Researcher: The target is FMN reductase (NADH) RutF from Acetobacteraceae.

Target sequence: MPDRLPLPKHVFRDAMARLASAVTIVTTDGAGGRHGFTASAVCSVSDDPATLLVCVNRSASTHAHLVANGLLGINILTHDQESLSTLFGSSRHDMETRFAAGRWKRGEIGMPLLVDALVSMECRIAQMQEVGTHTVMFVEPLCAEFLRSDISGLVWFDRAYRRA

Starting minibinder: MSEAERRHLEGYLRQLRLARILADKRIAYMIRRGASPEDVEARRRFNEKNIDQPIREVEARLA

Predicted complex (target, then binder):
């Protein structure tokens, strides 16, 4: 095996910028109130059992609430929800400010769900694995709502929002 | 351990300790609402694996 070093961070980030990803808002609620953040590191894992993953920075304020609650909502965004995505993706805005934007309801399991998302799911966190600065959370969707059927999704590609 | 690595672990430890406080409140709530002993025990096992064990591991690395 030749000796090889890991990719430099900026090369890796540039490569990942070209991997088109659906934009979501991940939410949770519990003793600490509503929390949420914009996530594009979401991926299907299995359909038997239904499982997906979400990668969460361990230093983000939402991380502790996700771990403590053991439950989360995944809200898949429509192409016309760029401003909401930007709001939930900026550490400059507290949770009161974030949730004042958009229309939110309480899901069947108690997670904040975006009323006009493309799709919303409520999930149980089944497993967690630490990788570097992040936690990979393997989650099992328990409920799903298909809220808007005739609109394109929001995509993140080449460091810009795109329409699916 | 680098200074940057230490600061990261210290931040993570603070988040884990917050999670433990919140998770204990969730257990108390479940009990008050009449959750079955089985459901409470499953939640305690989840918290041990995902909160308490990581706290011990991070504390050991920071020692």
């Amino acid at each position: 095996m030749p000796d090889r070093l890991p990719l430099p961070k900026h090369v890796f980030r540039d490569a990942m910028a070209r991997l088109a990803s659906a934009v979501t808002i991940v939410t949770t609620d519990g003793a600490g109130g509503r929390h949420g953040f914009t996530a594009s590191a979401v991926c299907s894992v299995s359909d038997d059992p239904a499982t997906l993953l979400v990668c969460v920075n361990r230093s983000a304020s939402t991380h502790a609430h996700l771990v403590a609650n053991g439950l989360l909502g995944i809200n898949i965004l429509t192409h016309d929800q760029e401003s909401l995505s930007t709001l939930f993706g900026s550490s400059r805005h507290d949770m009161e400010t974030r949730f004042a934007a958009g229309r939110w309801k309480r899901g069947e399991i108690g997670m904040p769900l975006l009323v006009d998302a493309l799709v919303s799911m409520e999930c149980r966190i089944a497993q967690m694995q630490e990788v570097g600065t992040h936690t990979v959370m393997f989650v099992e969707p328990l409920c799903a709502e298909f809220l808007r059927s005739d609109i394109s999704g929001l995509v993140w590609f080449d460091r810009a929002y795109r329409r699916a | 351990m680098s200074e940057a690595e230490r600061r990261h672990l210290e931040g993570y430890l603070r988040q884990l300790r917050l999670a433990r406080i919140l998770a204990d409140k969730r257990i108390a709530y479940m009990i008050r609402r009449g959750a079955s002993p089985e459901d409470v025990e499953a939640r305690r096992r989840f918290n041990e694996k995902n909160i308490d064990q990581p706290i011990r591991e991070v504390e050991a690395r920071l020692a």

Modeller: Every structure and effect discussed here is a prediction, and none rests on a binding measurement.

Researcher: The first candidate is Q15Y. In the binder's first helix, Gln15 lightly brushes the target's Arg58 to Ser61 stretch and Ala64. What does tyrosine do there?

Modeller: It is expected to reduce affinity, so the starting design remains the parent sequence, the one on which new swaps are made. No reliable bound arrangement emerges. A rigid aromatic ring may be too bulky so close to the target's loop.

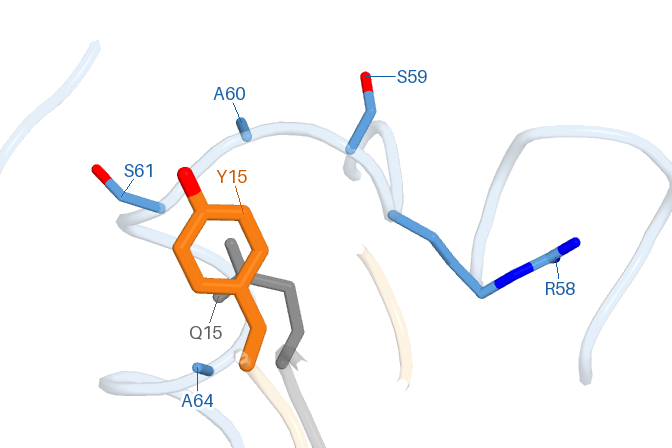
Q15Y beside target Arg58, Ser59, Ala60 and Ala64, with the old side chain gray, the new one orange and target residues blue. Dashes in these pictures mark polar contacts in a single prediction; the text follows the consensus of the predictions, so the two can differ.

Researcher: What about H8T, L22K and F46S together? Binder His8 hydrogen-bonds to target Arg58 and touches Thr133. Leu22 rests against target Ala31, His65 and Ala68, and Phe46, in the second helix, covers target Ile125 and Met128.

Modeller: The trio is expected to reduce affinity and is dropped. Its placement on the target is uncertain. Putting polar groups at two hydrophobic contacts is a plausible cause, though no single swap can be blamed.

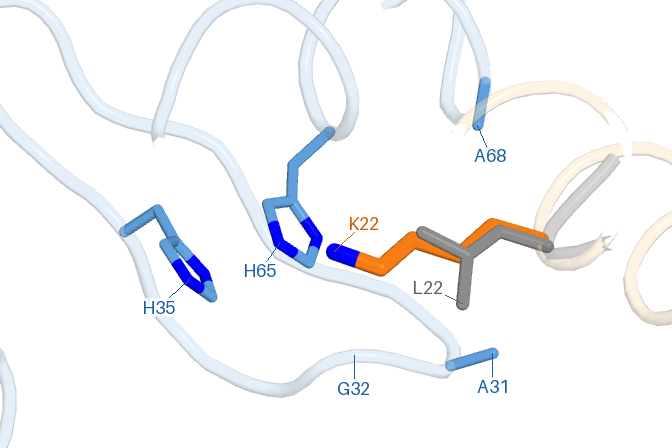
L22K, laid onto the parent's pose, near target Ala31, His65 and Ala68.

Researcher: Another candidate pairs L22M with I51K. Leu22 has those contacts with target Ala31, His65 and Ala68, while Ile51 reaches from the binder's second helix to target Val67.

Modeller: Reduced affinity is expected, and the parent sequence stays. The new contacts cannot be read reliably. Methionine preserves hydrophobic character, whereas lysine would bring a charge beside a nonpolar valine, but either swap could be responsible.

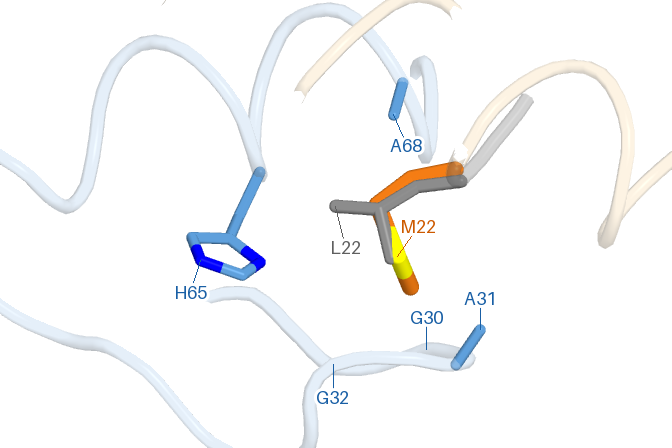
L22M, overlaid on the parent's pose, with target Ala31, Gly32, His65 and Ala68.

Researcher: How do Q15D and F46I fare? Binder Gln15 skims the target loop around Ser59, and Phe46 lies on the target's strand residues Ile125 and Met128.

Modeller: They are expected to reduce affinity, so neither is kept. There is no dependable pose to inspect. Aspartate may be costly to shield from water, and isoleucine may cover the strand less well than a flat ring.

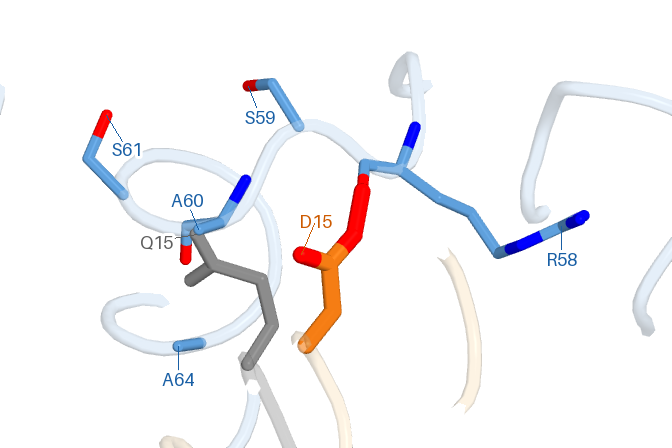
Q15D alongside target Arg58, Ser59, Ser61 and Ala64.

Researcher: And Q15E with R61E? Gln15 grazes that same target loop, while Arg61, near the end of the binder's second helix, has no lasting target contact.

Modeller: This pair is expected to reduce affinity and is set aside, with its binding mode unresolved. Glutamate is nearly glutamine's shape, so charge at position 15 could be the trouble, although the second swap clouds that reading.

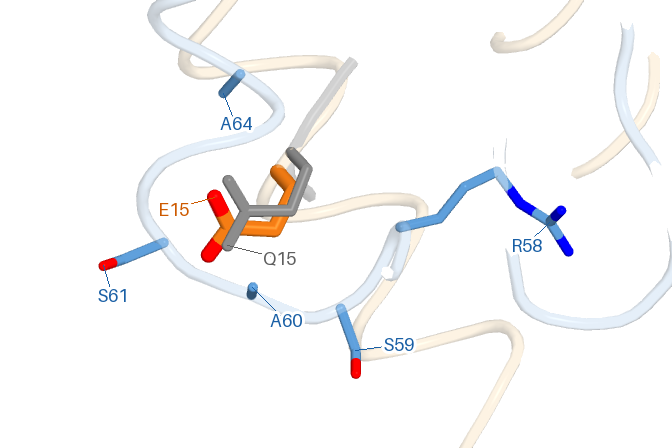
Q15E next to target Arg58, Ser59, Ala60 and Ala64.

Researcher: Consider A19I, I51F and P54R. Binder Ala19 sits against Ala64 and Val67 on a target helix, Ile51 also meets that valine, and Pro54 just reaches target Glu130.

Modeller: Together they are expected to reduce affinity, leaving the parent sequence unchanged. The complex is too uncertain to describe. Enlarging two side chains around the same valine may crowd the interface, and replacing proline could alter the binder's second helix.

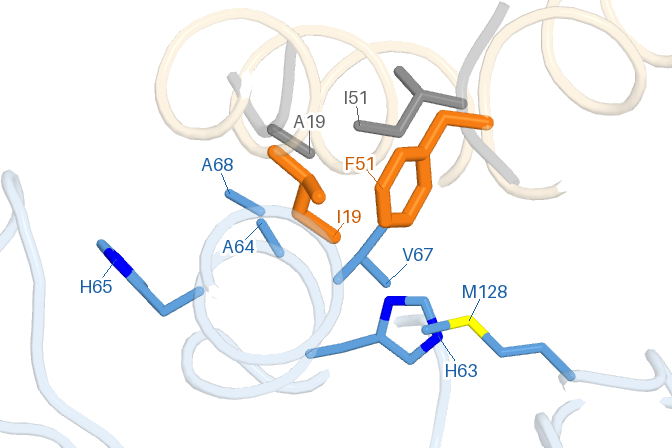
A19I and I51F, laid onto the parent's pose, near target Ala64, Val67 and Met128.

Researcher: What of Q15N, A19G and P54N? Binder Gln15 and Pro54 make glancing contact with the target's Ser59 loop and Glu130 respectively, and Ala19 nestles against target Ala64 and Val67.

Modeller: The expectation is reduced affinity, and the swaps are discarded. No trustworthy pose results. Glycine removes a packing methyl group and tends to loosen helices, while asparagine shortens the amide's reach; either might contribute.

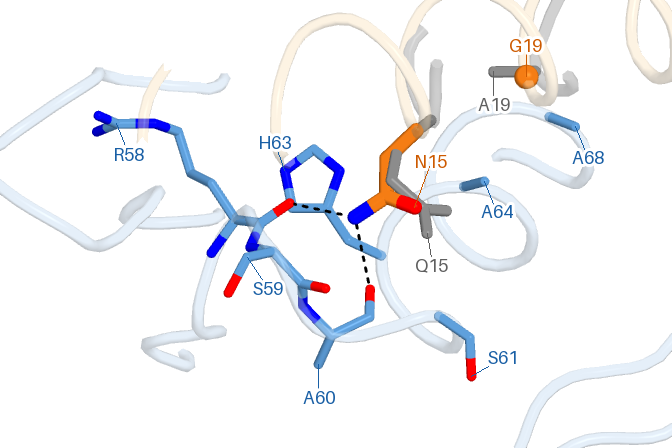
Q15N and A19G with target Ser59, Ala60, His63 and Ala64.

Researcher: F46L comes alone, replacing the binder ring that rests on target Ile125 and Met128. What happens?

Modeller: Leucine is expected to reduce affinity, so Phe46 stays. The candidate has no well-defined position on the target. Since leucine is also hydrophobic, the site probably depends on phenylalanine's particular size and shape.

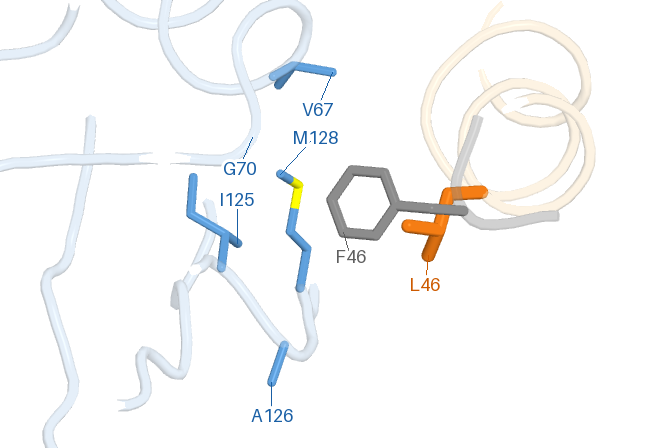
F46L among target Val67, Gly70, Ile125 and Met128.

Researcher: Next are L18Q and R43S. Leu18, in the binder's first helix, touches target Ala64, and Arg43, in the second, hydrogen-bonds to the backbone of target Asn69.

Modeller: These are expected to reduce affinity and are not adopted. Their contacts are uncertain. Glutamine may suit the alanine's methyl group less well than leucine, and serine is probably too short to reproduce arginine's bond.

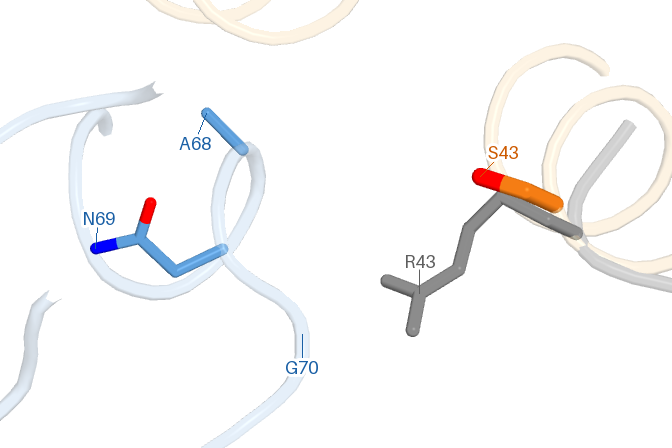
R43S near target Ala68, Asn69 and Gly70.

Researcher: What about R26N? Arg26, in the binder's first helix, leans against target Asn69.

Modeller: It is expected to enhance affinity greatly, and this candidate becomes the parent sequence. Binder Asn26 hydrogen-bonds to target Asn69 and to the backbones of Ala31 and Ala68. A short amide can both donate and accept hydrogen bonds, and here it appears to tie a target loop and helix to the binder where the long arginine only packed.

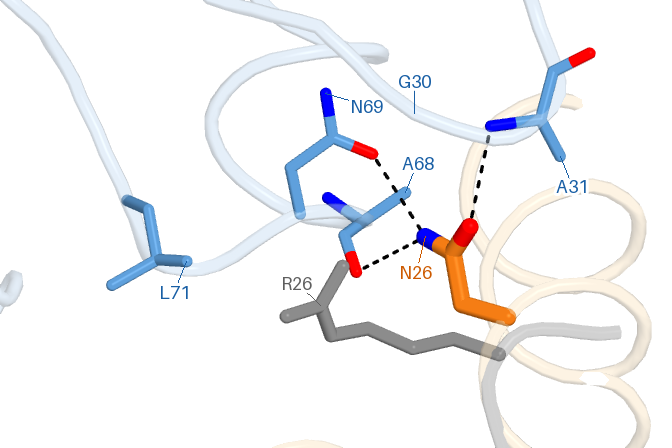
R26N with target Ala31, Ala68 and Asn69.

Researcher: On that parent sequence, binder Gln15 rests against target Ala64. How does Q15I compare?

Modeller: It is expected to reduce affinity sharply, so glutamine is retained. Ile15 contacts target His63 and Ala64, but binder Tyr12 loses its hydrogen bond to target Glu130, and binder Leu22 and Lys25 both leave target Ala31. The branched side chain may shift the whole helix, gaining a local contact at the expense of others.

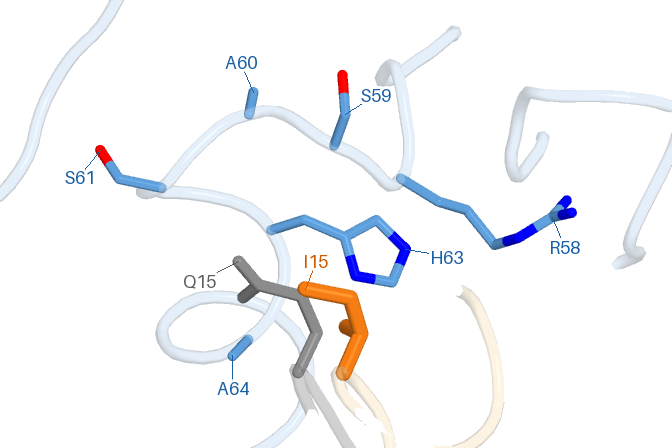
Q15I beside target Ser59, His63 and Ala64.

Researcher: Now take H8D, R43F and K49R. Binder His8 at this stage touches target Thr133, Arg43 bonds to the backbone of target Asn69, and Lys49, in the second helix, has no persistent target partner.

Modeller: The combination is expected to enhance affinity, and all three swaps enter the parent sequence. Asp8 forms a salt bridge with target Arg58, Phe43 lies against target Asn69, and Arg49 remains unengaged. The charge pairing and the ring's packing are both plausible contributors, but their effects cannot be separated.

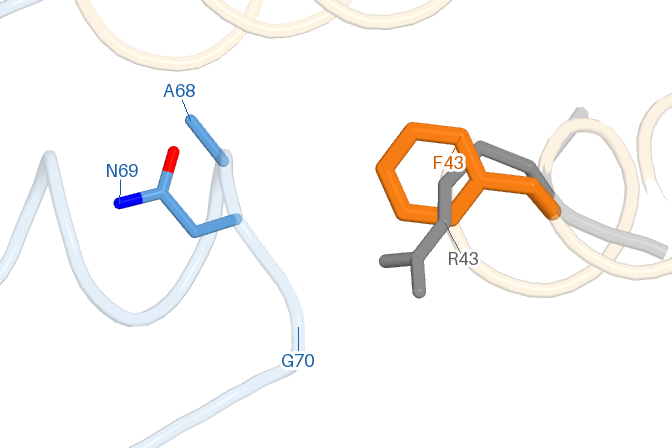
R43F alongside target Ala68, Asn69 and Gly70.

Researcher: Tyr29, late in the binder's first helix, makes no consistent contact with the target. What does Y29R do?

Modeller: Affinity is expected to stay about the same, and the parent sequence keeps tyrosine. Arg29 hydrogen-bonds to the backbone of target Gly30 and rests on Gly30 and Ala31. However, binder Arg33 now approaches the similarly positive target Arg106, and binder Gln15 loses its packing against target Ala64. Gains and losses may cancel.

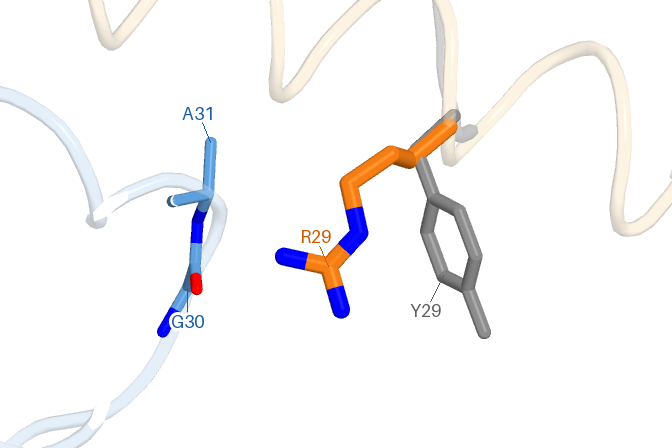
Y29R next to target Gly30 and Ala31.

Researcher: How about Y12L, A23P and F46Y? Binder Tyr12 lies against target Arg58 and Glu130, hydrogen-bonding to the latter. Ala23 touches target Ala68, and Phe46 meets target Gly70, Ile125 and Met128.

Modeller: Greatly reduced affinity is expected, and none is carried forward. With no credible pose, each swap is a suspect: leucine cannot make tyrosine's hydrogen bond, proline can disrupt the first helix, and the hydroxyl added at position 46 may face a nonpolar patch.

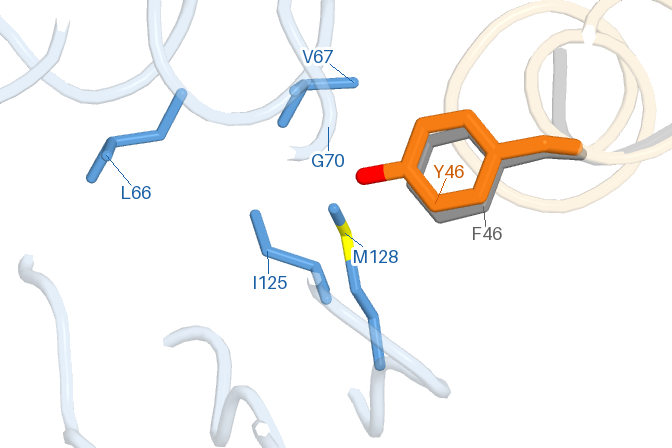
F46Y, overlaid on the parent's pose, with target Gly70, Ile125 and Met128.

Researcher: And A23I by itself, where binder Ala23 sits against target Ala68?

Modeller: That swap is expected to reduce affinity substantially, so alanine stays. The binder can no longer be placed with confidence. Its helix probably passes too close to the target's helix here to admit a larger, branched side chain.

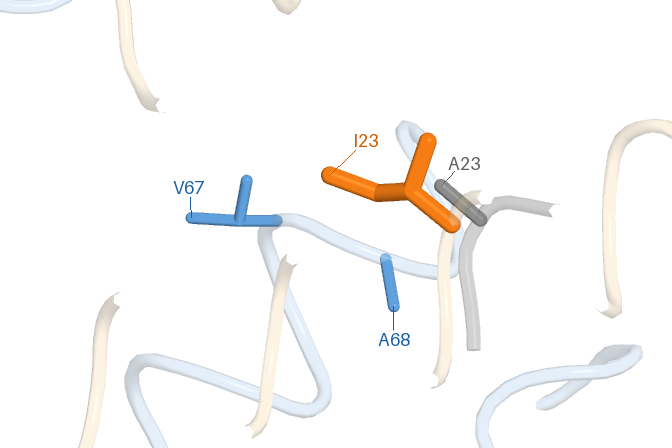
A23I near target Val67 and Ala68.

Researcher: Another candidate combines L22S and N26I. Binder Leu22 contacts target Ala31, His65 and Ala68, while Asn26 hydrogen-bonds to target Ala31, Ala68 and Asn69.

Modeller: The pair is expected to reduce affinity by a wide margin and is rejected. No clear bound structure emerges. Serine offers little hydrophobic surface and isoleucine's side chain cannot hydrogen-bond, so two neighbouring anchors may be lost at once.

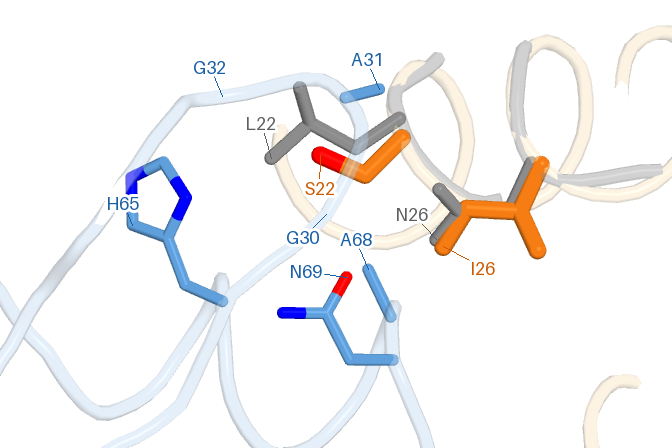
L22S and N26I, laid onto the parent's pose, with target Ala31, His65, Ala68 and Asn69.

Researcher: What follows from D8N and N50W? Binder Asp8 pairs with target Arg58, and Asn50, in the second helix, touches target Met128.

Modeller: They are expected to leave affinity essentially unchanged, and the parent sequence stands. Asn8 gives up the salt bridge and only brushes target Thr133, while Trp50 spreads over target Gln127 and Met128. Binder Phe43 also loses contact with target Asn69. The larger ring may offset those losses, or these contacts may simply matter little.

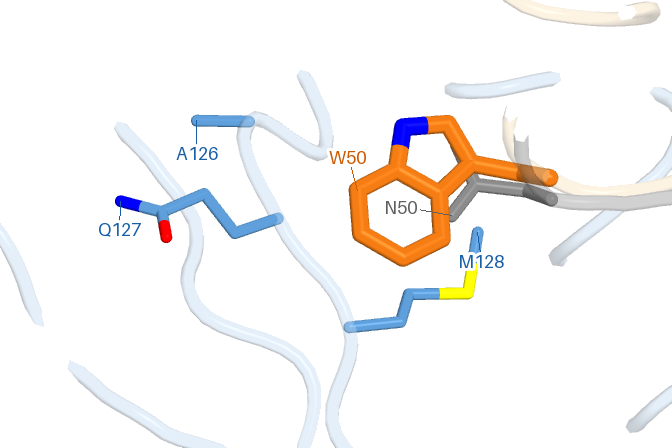
N50W beside target Ala126, Gln127 and Met128.

Researcher: What about Y29R together with R61E? Neither binder Tyr29 nor Arg61 holds a stable contact with the target.

Modeller: This pairing is expected to enhance affinity and becomes the parent sequence. Arg29 again bonds to the backbone of target Gly30 and lies on Gly30 and Ala31, while Glu61 finds no regular partner. Elsewhere, binder Asp8 gains contact with target Thr133, Tyr12 reaches target His63, and Gln15 hydrogen-bonds to the backbone of target Ser59. Binder Leu22 and Phe46 let go of target Ala31 and Met128, respectively.

Because Y29R alone makes little difference, R61E seems to help in its company. Glu61 has no contacts that explain this, though a change in the binder's overall charge is one possibility.

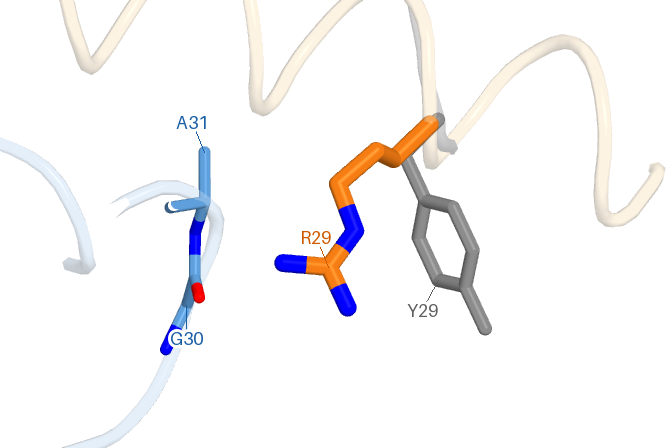
Y29R with target Gly30 and Ala31.

Researcher: Which design is best overall?

Modeller: The one carrying H8D, R26N, Y29R, R43F, K49R and R61E. Together these swaps are expected to enhance affinity greatly over the start, and the interface is predicted with confidence.

Final sequence: MSEAERRDLEGYLRQLRLARILADKNIARMIRRGASPEDVEAFRRFNERNIDQPIREVEAELA

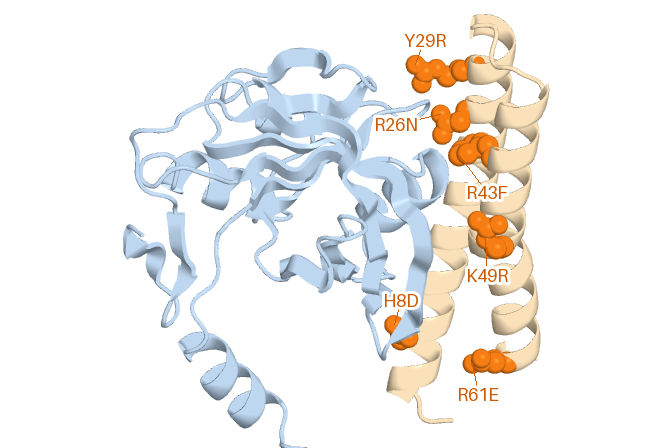
The whole final complex, with the target pale blue, the binder pale orange and side chains that differ from the start as orange spheres.

Researcher: What does this target want from a binder?

Modeller: The predictions favor a first helix fitted closely against target Ala64 to Asn69, with leucines at binder positions 18 and 22 and small alanines at 19 and 23. The clearest single gain is asparagine at 26, whose amide bonds to target Ala31, Ala68 and Asn69. Glutamine at 15 suits the target's Ser59 loop, and tyrosine at 12 engages target Arg58 and Glu130. From the second helix, the predictions favor Phe46 on target Gly70 and Ile125, and Ile51 on target Val67.

At the edges, they favor Asp8 near target Arg58, in company with Phe43 and Arg49, and Arg29 on target Gly30 when paired with Glu61. These preferences, like those at binder positions 12, 18, 19, 22 and 51, rest on combined swaps and are less certain.

The predictions argue most directly against bulk at position 23, tyrosine or isoleucine at 15, and leucine at 46. More tentatively, they disfavor polar replacements for the hydrophobic contacts, and glycine or proline in the middle of the first helix.